Q: The target is an XRE family transcriptional regulator from Bacillota.

Target sequence: MNKEKLRSIIVLNGENQNVLSLFMGITPQSFSGKINERNGAEFTQSEIKLIKDRYNLTAEEVDEIFFSHFVS

Starting minibinder: SAAKRVVIFILKTLISMIEKGDDWEEYLDNAIVALGIKARENPEDAEFYNEVKKAFEKALKDYYGDDKAAEKFAKKLLKKVQQ

Predicted starting complex, target first:
Amino acid sequence: MNKEKLRSIIVLNGENQNVLSLFMGITPQSFSGKINERNGAEFTQSEIKLIKDRYNLTAEEVDEIFFSHFVS
Amino acid sequence: SAAKRVVIFILKTLISMIEKGDDWEEYLDNAIVALGIKARENPEDAEFYNEVKKAFEKALKDYYGDDKAAEKFAKKLLKKVQQ
Repeated sequence: MNKEKLRSIIVLNGENQNVLSLFMGITPQSFSGKINERNGAEFTQSEIKLIKDRYNLTAEEVDEIFFSHFVS
Repeated sequence: SAAKRVVIFILKTLISMIEKGDDWEEYLDNAIVALGIKARENPEDAEFYNEVKKAFEKALKDYYGDDKAAEKFAKKLLKKVQQ
């Protein structure tokens, strides 16, 4: 995933990871593991939908953040 | 301008976080990333965004853990941007 873009979106909405994780119903530690992809951790479809709806993300933004193709 | 409004919003949020005792250092670090992206996406405003980004980088380095200095910096920059 594109973690820099997600970090930017959170900032531009005046929030931080702690606030977003609380809204999503996960711990800040769990959020940190997912955004940094530690041990293969990733956001679930339900979690991606929560982020999309909270920040009114477009389909293109969701694709860019969570389904990026930059590496291949 | 749209670019000034973005920076004003970030600065007001930063000041609020400092006053509340929130993790403003994390917010400022993420704001540096956001300004880099804004500069790349908006070539006509890139000089402005990069100037603010550099100021944030210096402030994060110089004022880490120093809430009073960080708040003074943010308020001074906010006034300058609003001119």

A: All structures and outcomes here come from computing and comparing predicted complexes, not from measurement.

Q: The first trial is Phe9→Thr in the binder's first helix. Does it help, hurt or make no difference?

A: It is predicted to hurt greatly, so the starting design remains the reference, the best so far, on which each replacement is made. Phe9 lies against target Asn13 and Gly14, whereas the short threonine only grazes that stretch. Binder Thr13 gains a hydrogen bond to the Gly14 backbone, but binder Asp29 and Asn30 lose their polar links to target Arg7. The large ring may help seat the whole binder.

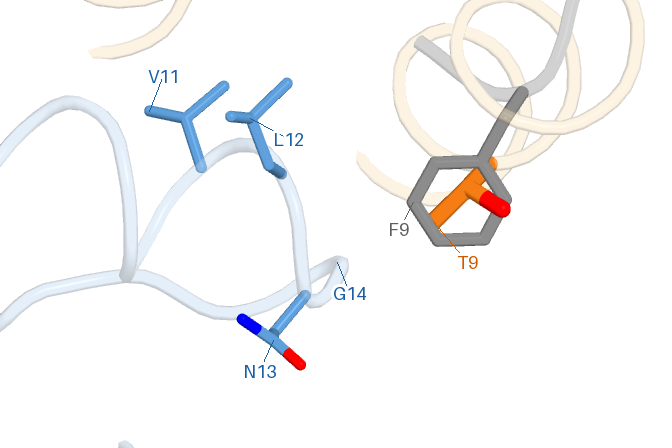
Phe9→Thr beside target Val11, Leu12, Asn13 and Gly14, with the old side chain gray, the new one orange and target residues blue. Only one of the repeated predictions is pictured each time, with dashes for its possible hydrogen bonds; some don't hold up in repeat predictions, and the text doesn't count them.

Q: Does Asn30→Met, in the binder's second helix, enhance binding?

A: No, predicted binding falls sharply. Asn30 hydrogen-bonds to target Arg7 and touches target Val11. The variant cannot be placed reliably, so its contacts are unknown, but methionine probably makes a poor substitute for a polar partner beside arginine.

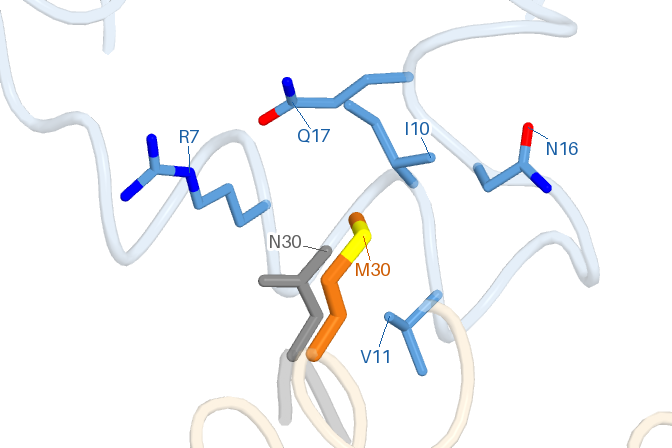
Asn30→Met near target Arg7, Val11 and Gln17.

Q: Does Ala34→Leu, a turn further along, loosen the binder's hold?

A: No, the predicted hold is about the same, and alanine stays. Alanine touches target Ser8, while leucine also reaches Val11 and Leu12. However, binder Lys38 loses Leu12 and binder Glu41 loses its salt bridge to target Lys5, so gains and losses may cancel.

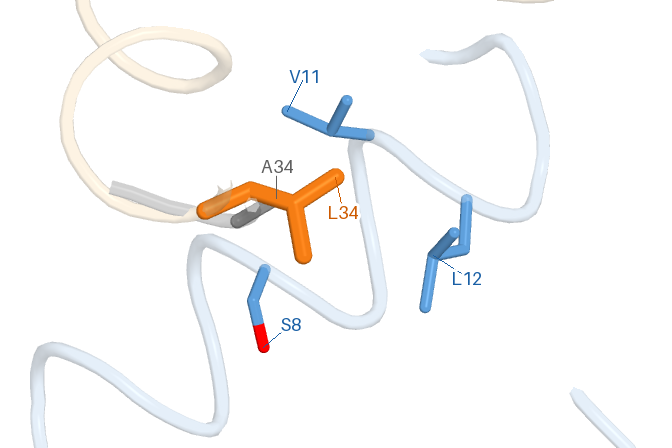
Ala34→Leu beside target Ser8, Val11 and Leu12.

Q: How does Val6→Met in the first helix rate?

A: It hurts predicted binding. Valine only brushes target Leu12. Methionine rests against it, but binder Lys38 loses its own contact there, suggesting that the longer side chain competes for a surface already in use.

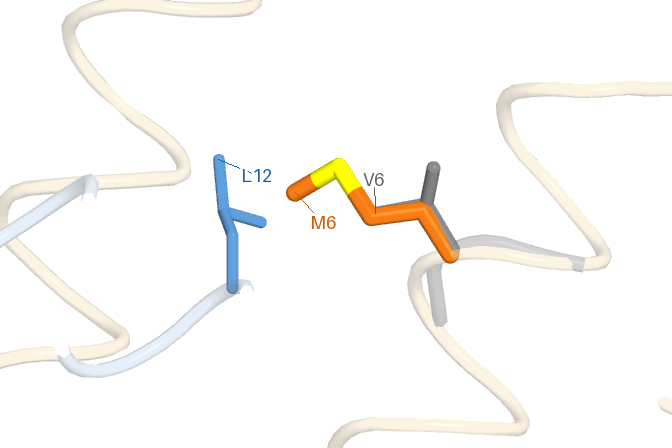
Val6→Met beside target Leu12.

Q: Does Ile37→Phe in the second helix strengthen binding?

A: No, modelled binding is far weaker. Isoleucine sits against target Glu4, and phenylalanine extends to Lys5 as well. Meanwhile, binder Ile10 comes away from target Val11. The bulky ring may prop the helices apart at the cost of that hydrophobic contact.

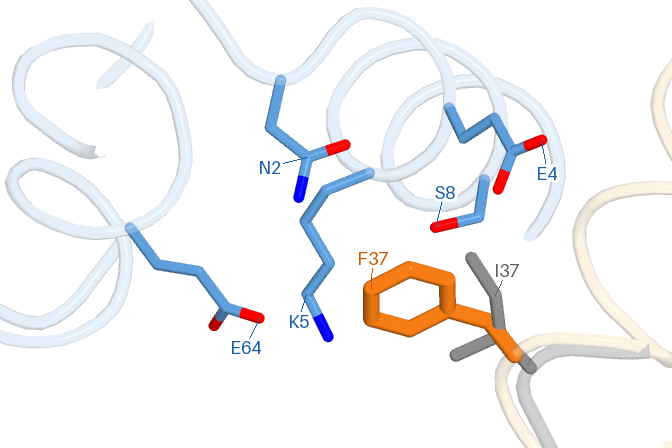
Ile37→Phe near target Glu4, Lys5 and Ser8.

Q: Does Ile37→Val reduce the hold?

A: No, the predicted hold becomes firmer, and this variant is the new reference. Valine keeps target Glu4 and adds Ser8. Binder Phe9 now reaches target Leu12, and binder Val33 meets target Arg7, although binder Asn30 no longer nestles against that arginine. A smaller branched side chain plausibly lets the helices settle closer.

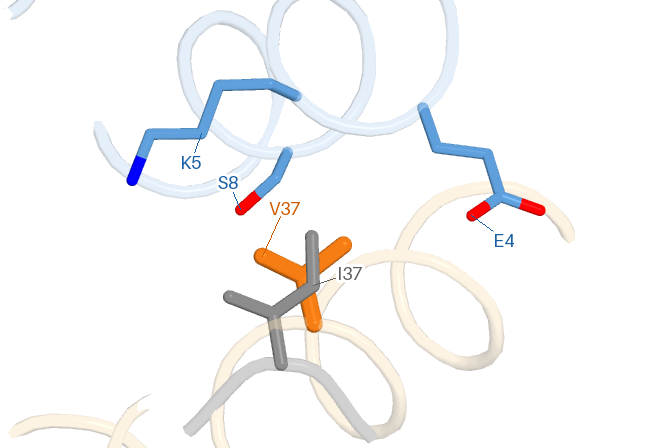
Ile37→Val near target Glu4, Lys5 and Ser8.

Q: With Val37 in place, is Val6→Ile helpful, harmful or neutral?

A: Harmful, by the prediction, so Val6 stays. Both side chains merely skim target Leu12, and the contacts do not explain the decline.

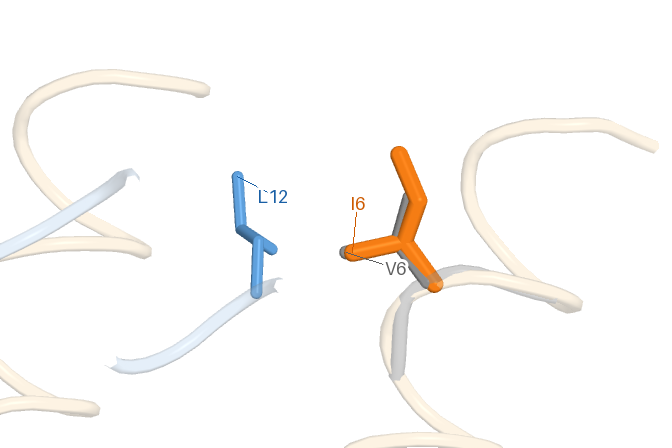
Val6→Ile beside target Leu12.

Q: Does Ala31→Pro improve binding?

A: No, computed binding is much worse. Ala31 lightly touches target Val11, and no dependable arrangement emerges for the variant. Proline lacks the backbone hydrogen that helical bonding needs, so it probably distorts the second helix, which carries much of the interface.

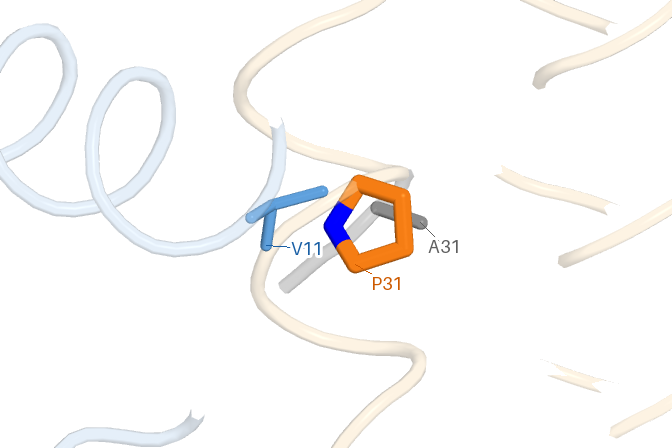
Ala31→Pro near target Val11, with the variant laid onto the reference's pose.

Q: Does Ala34→Leu weaken the hold now that the reference carries Val37?

A: Yes, the predicted hold is greatly reduced. Here alanine already contacts target Ser8 and Val11, so leucine adds only Leu12. In exchange, binder Val33, Val37 and Lys38 lose target Arg7, Ser8 and Leu12, respectively. The fit with Val37 seems to leave less room, showing how a tolerated replacement can become costly once a neighbour changes.

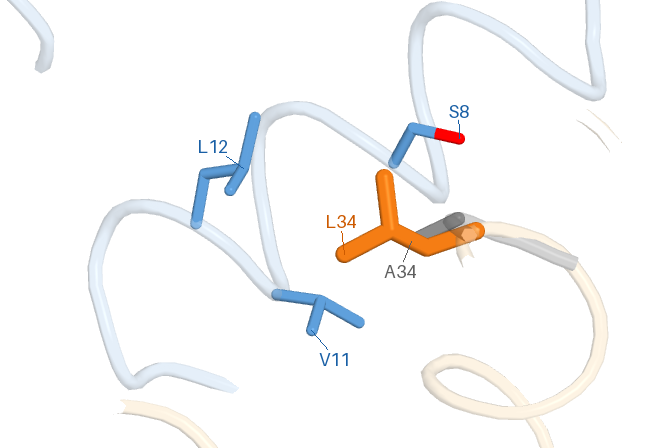
Ala34→Leu in the Val37 design, beside target Ser8, Val11 and Leu12.

Q: How would you rate Glu26→Gly, early in the second helix?

A: It helps predicted binding and joins Val37 in the reference. Glutamate leans on target Asn16, while glycine makes no lasting contact. Instead, binder Met17 lies against Asn16 and binder Asp22 hydrogen-bonds to it. Binder Asn30 also shifts its packing from target Val11 to Arg7. Removing the side chain may clear the way to this target loop.

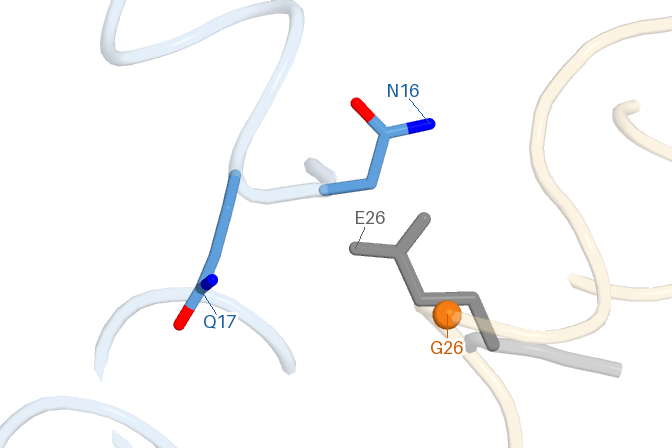
Glu26→Gly near target Asn16 and Gln17.

Q: Does Asn30→Asp enhance binding?

A: Yes, predicted binding improves, and Asp30 is carried forward too. The hydrogen bond to target Arg7 becomes a salt bridge, and aspartate also touches and hydrogen-bonds to target Gln17. Binder Asp23 gains a hydrogen bond to target Asn18. Aspartate keeps asparagine's compact shape while adding a negative charge, which likely suits the positive arginine.

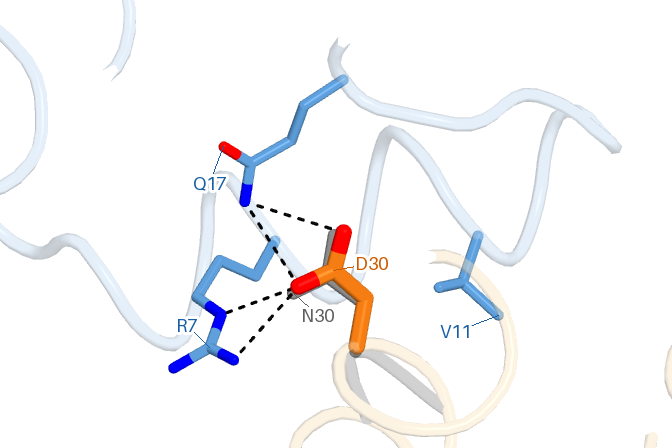
Asn30→Asp beside target Arg7, Val11 and Gln17.

Q: Does Ile10→Leu in the binder's first helix reduce its grip?

A: Yes, the modelled grip is far weaker. Isoleucine contacts target Val11, whereas leucine meets Leu12. Binder Asp30 picks up Val11, but binder Phe9, Thr13 and Met17 lose target Asn13, Gly14 and Glu15, respectively. The side chains are the same size, so the different branching probably shifts the first helix along the target.

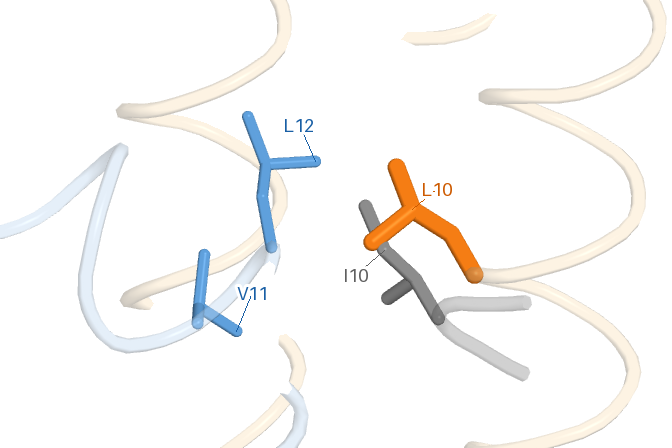
Binder Ile10→Leu beside target Val11 and Leu12.

Q: Does Asp22→Asn, in the loop between the first two helices, help or hurt?

A: It is roughly neutral in the prediction, and the reference keeps aspartate. Asparagine finds no stable partner, so the hydrogen bond to target Asn16 disappears, as does the one from binder Asp23 to target Asn18. These loop bonds may contribute little, perhaps because water can replace them.

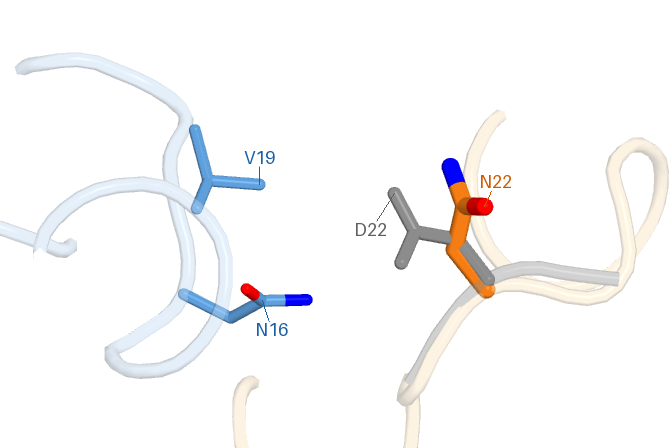
Asp22→Asn near target Asn16 and Val19.

Q: Does Tyr27→Gln in the second helix give better binding?

A: No, binding is expected to be far poorer. Tyrosine hydrogen-bonds to the backbone of target Val11 and lies across Val11, Gly14 and Glu15. The variant's position on the target is uncertain. Glutamine can form hydrogen bonds, but presumably cannot match the ring's reach and broad surface.

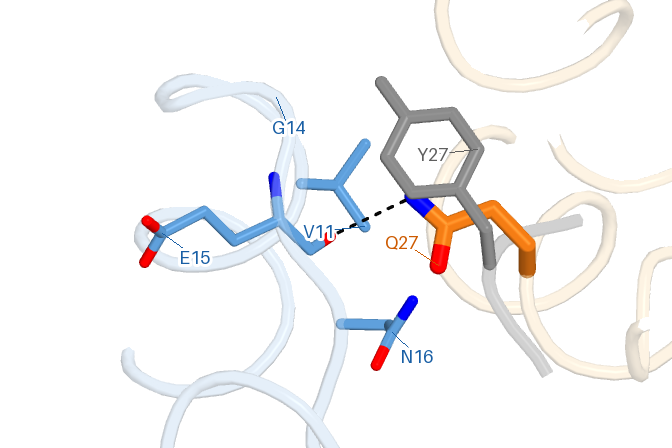
Tyr27→Gln near target Val11, Gly14, Glu15 and Asn16.

Q: Does Met17→Arg in the first helix loosen the hold?

A: Yes, the predicted hold drops steeply. Methionine rests against target Glu15 and Asn16. Arginine might seem a natural partner for the glutamate, yet no trustworthy complex results. This position may depend on a snug, uncharged side chain more than on charge pairing.

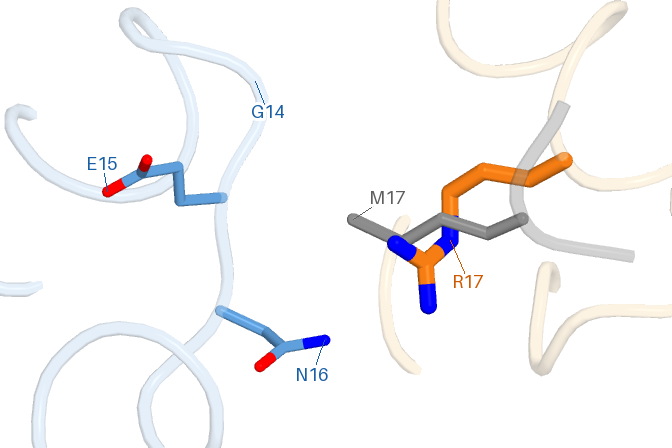
Met17→Arg near target Gly14, Glu15 and Asn16.

Q: And how does Asp22→Glu rate?

A: About neutral for predicted binding, so the reference stands. Glutamate keeps the charge but loses the hydrogen bond to target Asn16 and settles on nothing else. As with asparagine, that bond appears dispensable.

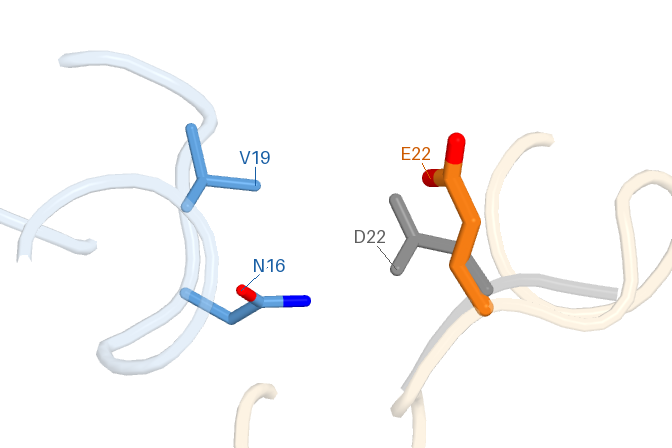
Asp22→Glu near target Asn16 and Val19.

Q: Which design is best overall?

A: The one carrying Glu26→Gly, Asn30→Asp and Ile37→Val. It is predicted to bind far better than the start, and its interface is modelled with confidence.

Final sequence: SAAKRVVIFILKTLISMIEKGDDWEGYLDDAIVALGVKARENPEDAEFYNEVKKAFEKALKDYYGDDKAAEKFAKKLLKKVQQ

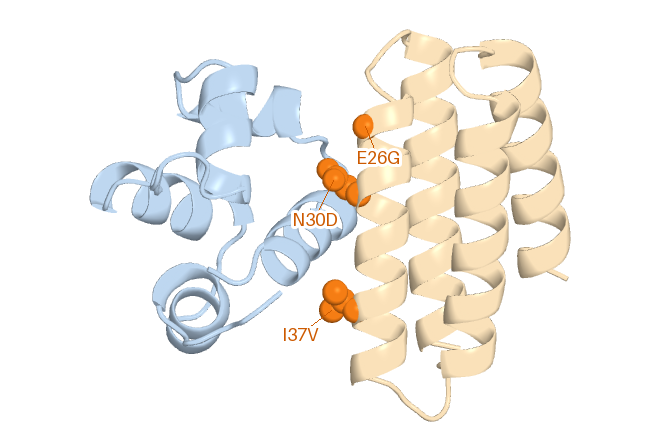
The final complex, with the target pale blue, the binder pale orange and the replacements Glu26→Gly, Asn30→Asp and Ile37→Val as orange spheres.

Q: What does this target want from a binder?

A: The predictions favor well-fitted, largely hydrophobic side chains over the target's stretch from Val11 to Asn16, where a helix runs into a loop. On the binder, that means an aromatic ring at position 9, isoleucine's branching at 10, uncharged methionine at 17 and a tyrosine at 27 that also bonds to the target backbone.

Along the target helix, they favor compact residues and complementary charges. Binder Ala34 and Val37 fit against target Ser8, and binder Asp30 joins Asp29 in pairing with target Arg7. Binder Arg40 and Glu41 form salt bridges with target Glu4 and Lys5, though no trial tests them directly. Glycine is preferred to glutamate at binder position 26, while position 22 tolerates similar polar residues.

They disfavor larger side chains at binder position 6, a ring at 37, leucine at 34 alongside Val37, methionine at 30, arginine at 17 and proline within the second helix. They also reward a new contact only when the rest of the interface still fits well around it.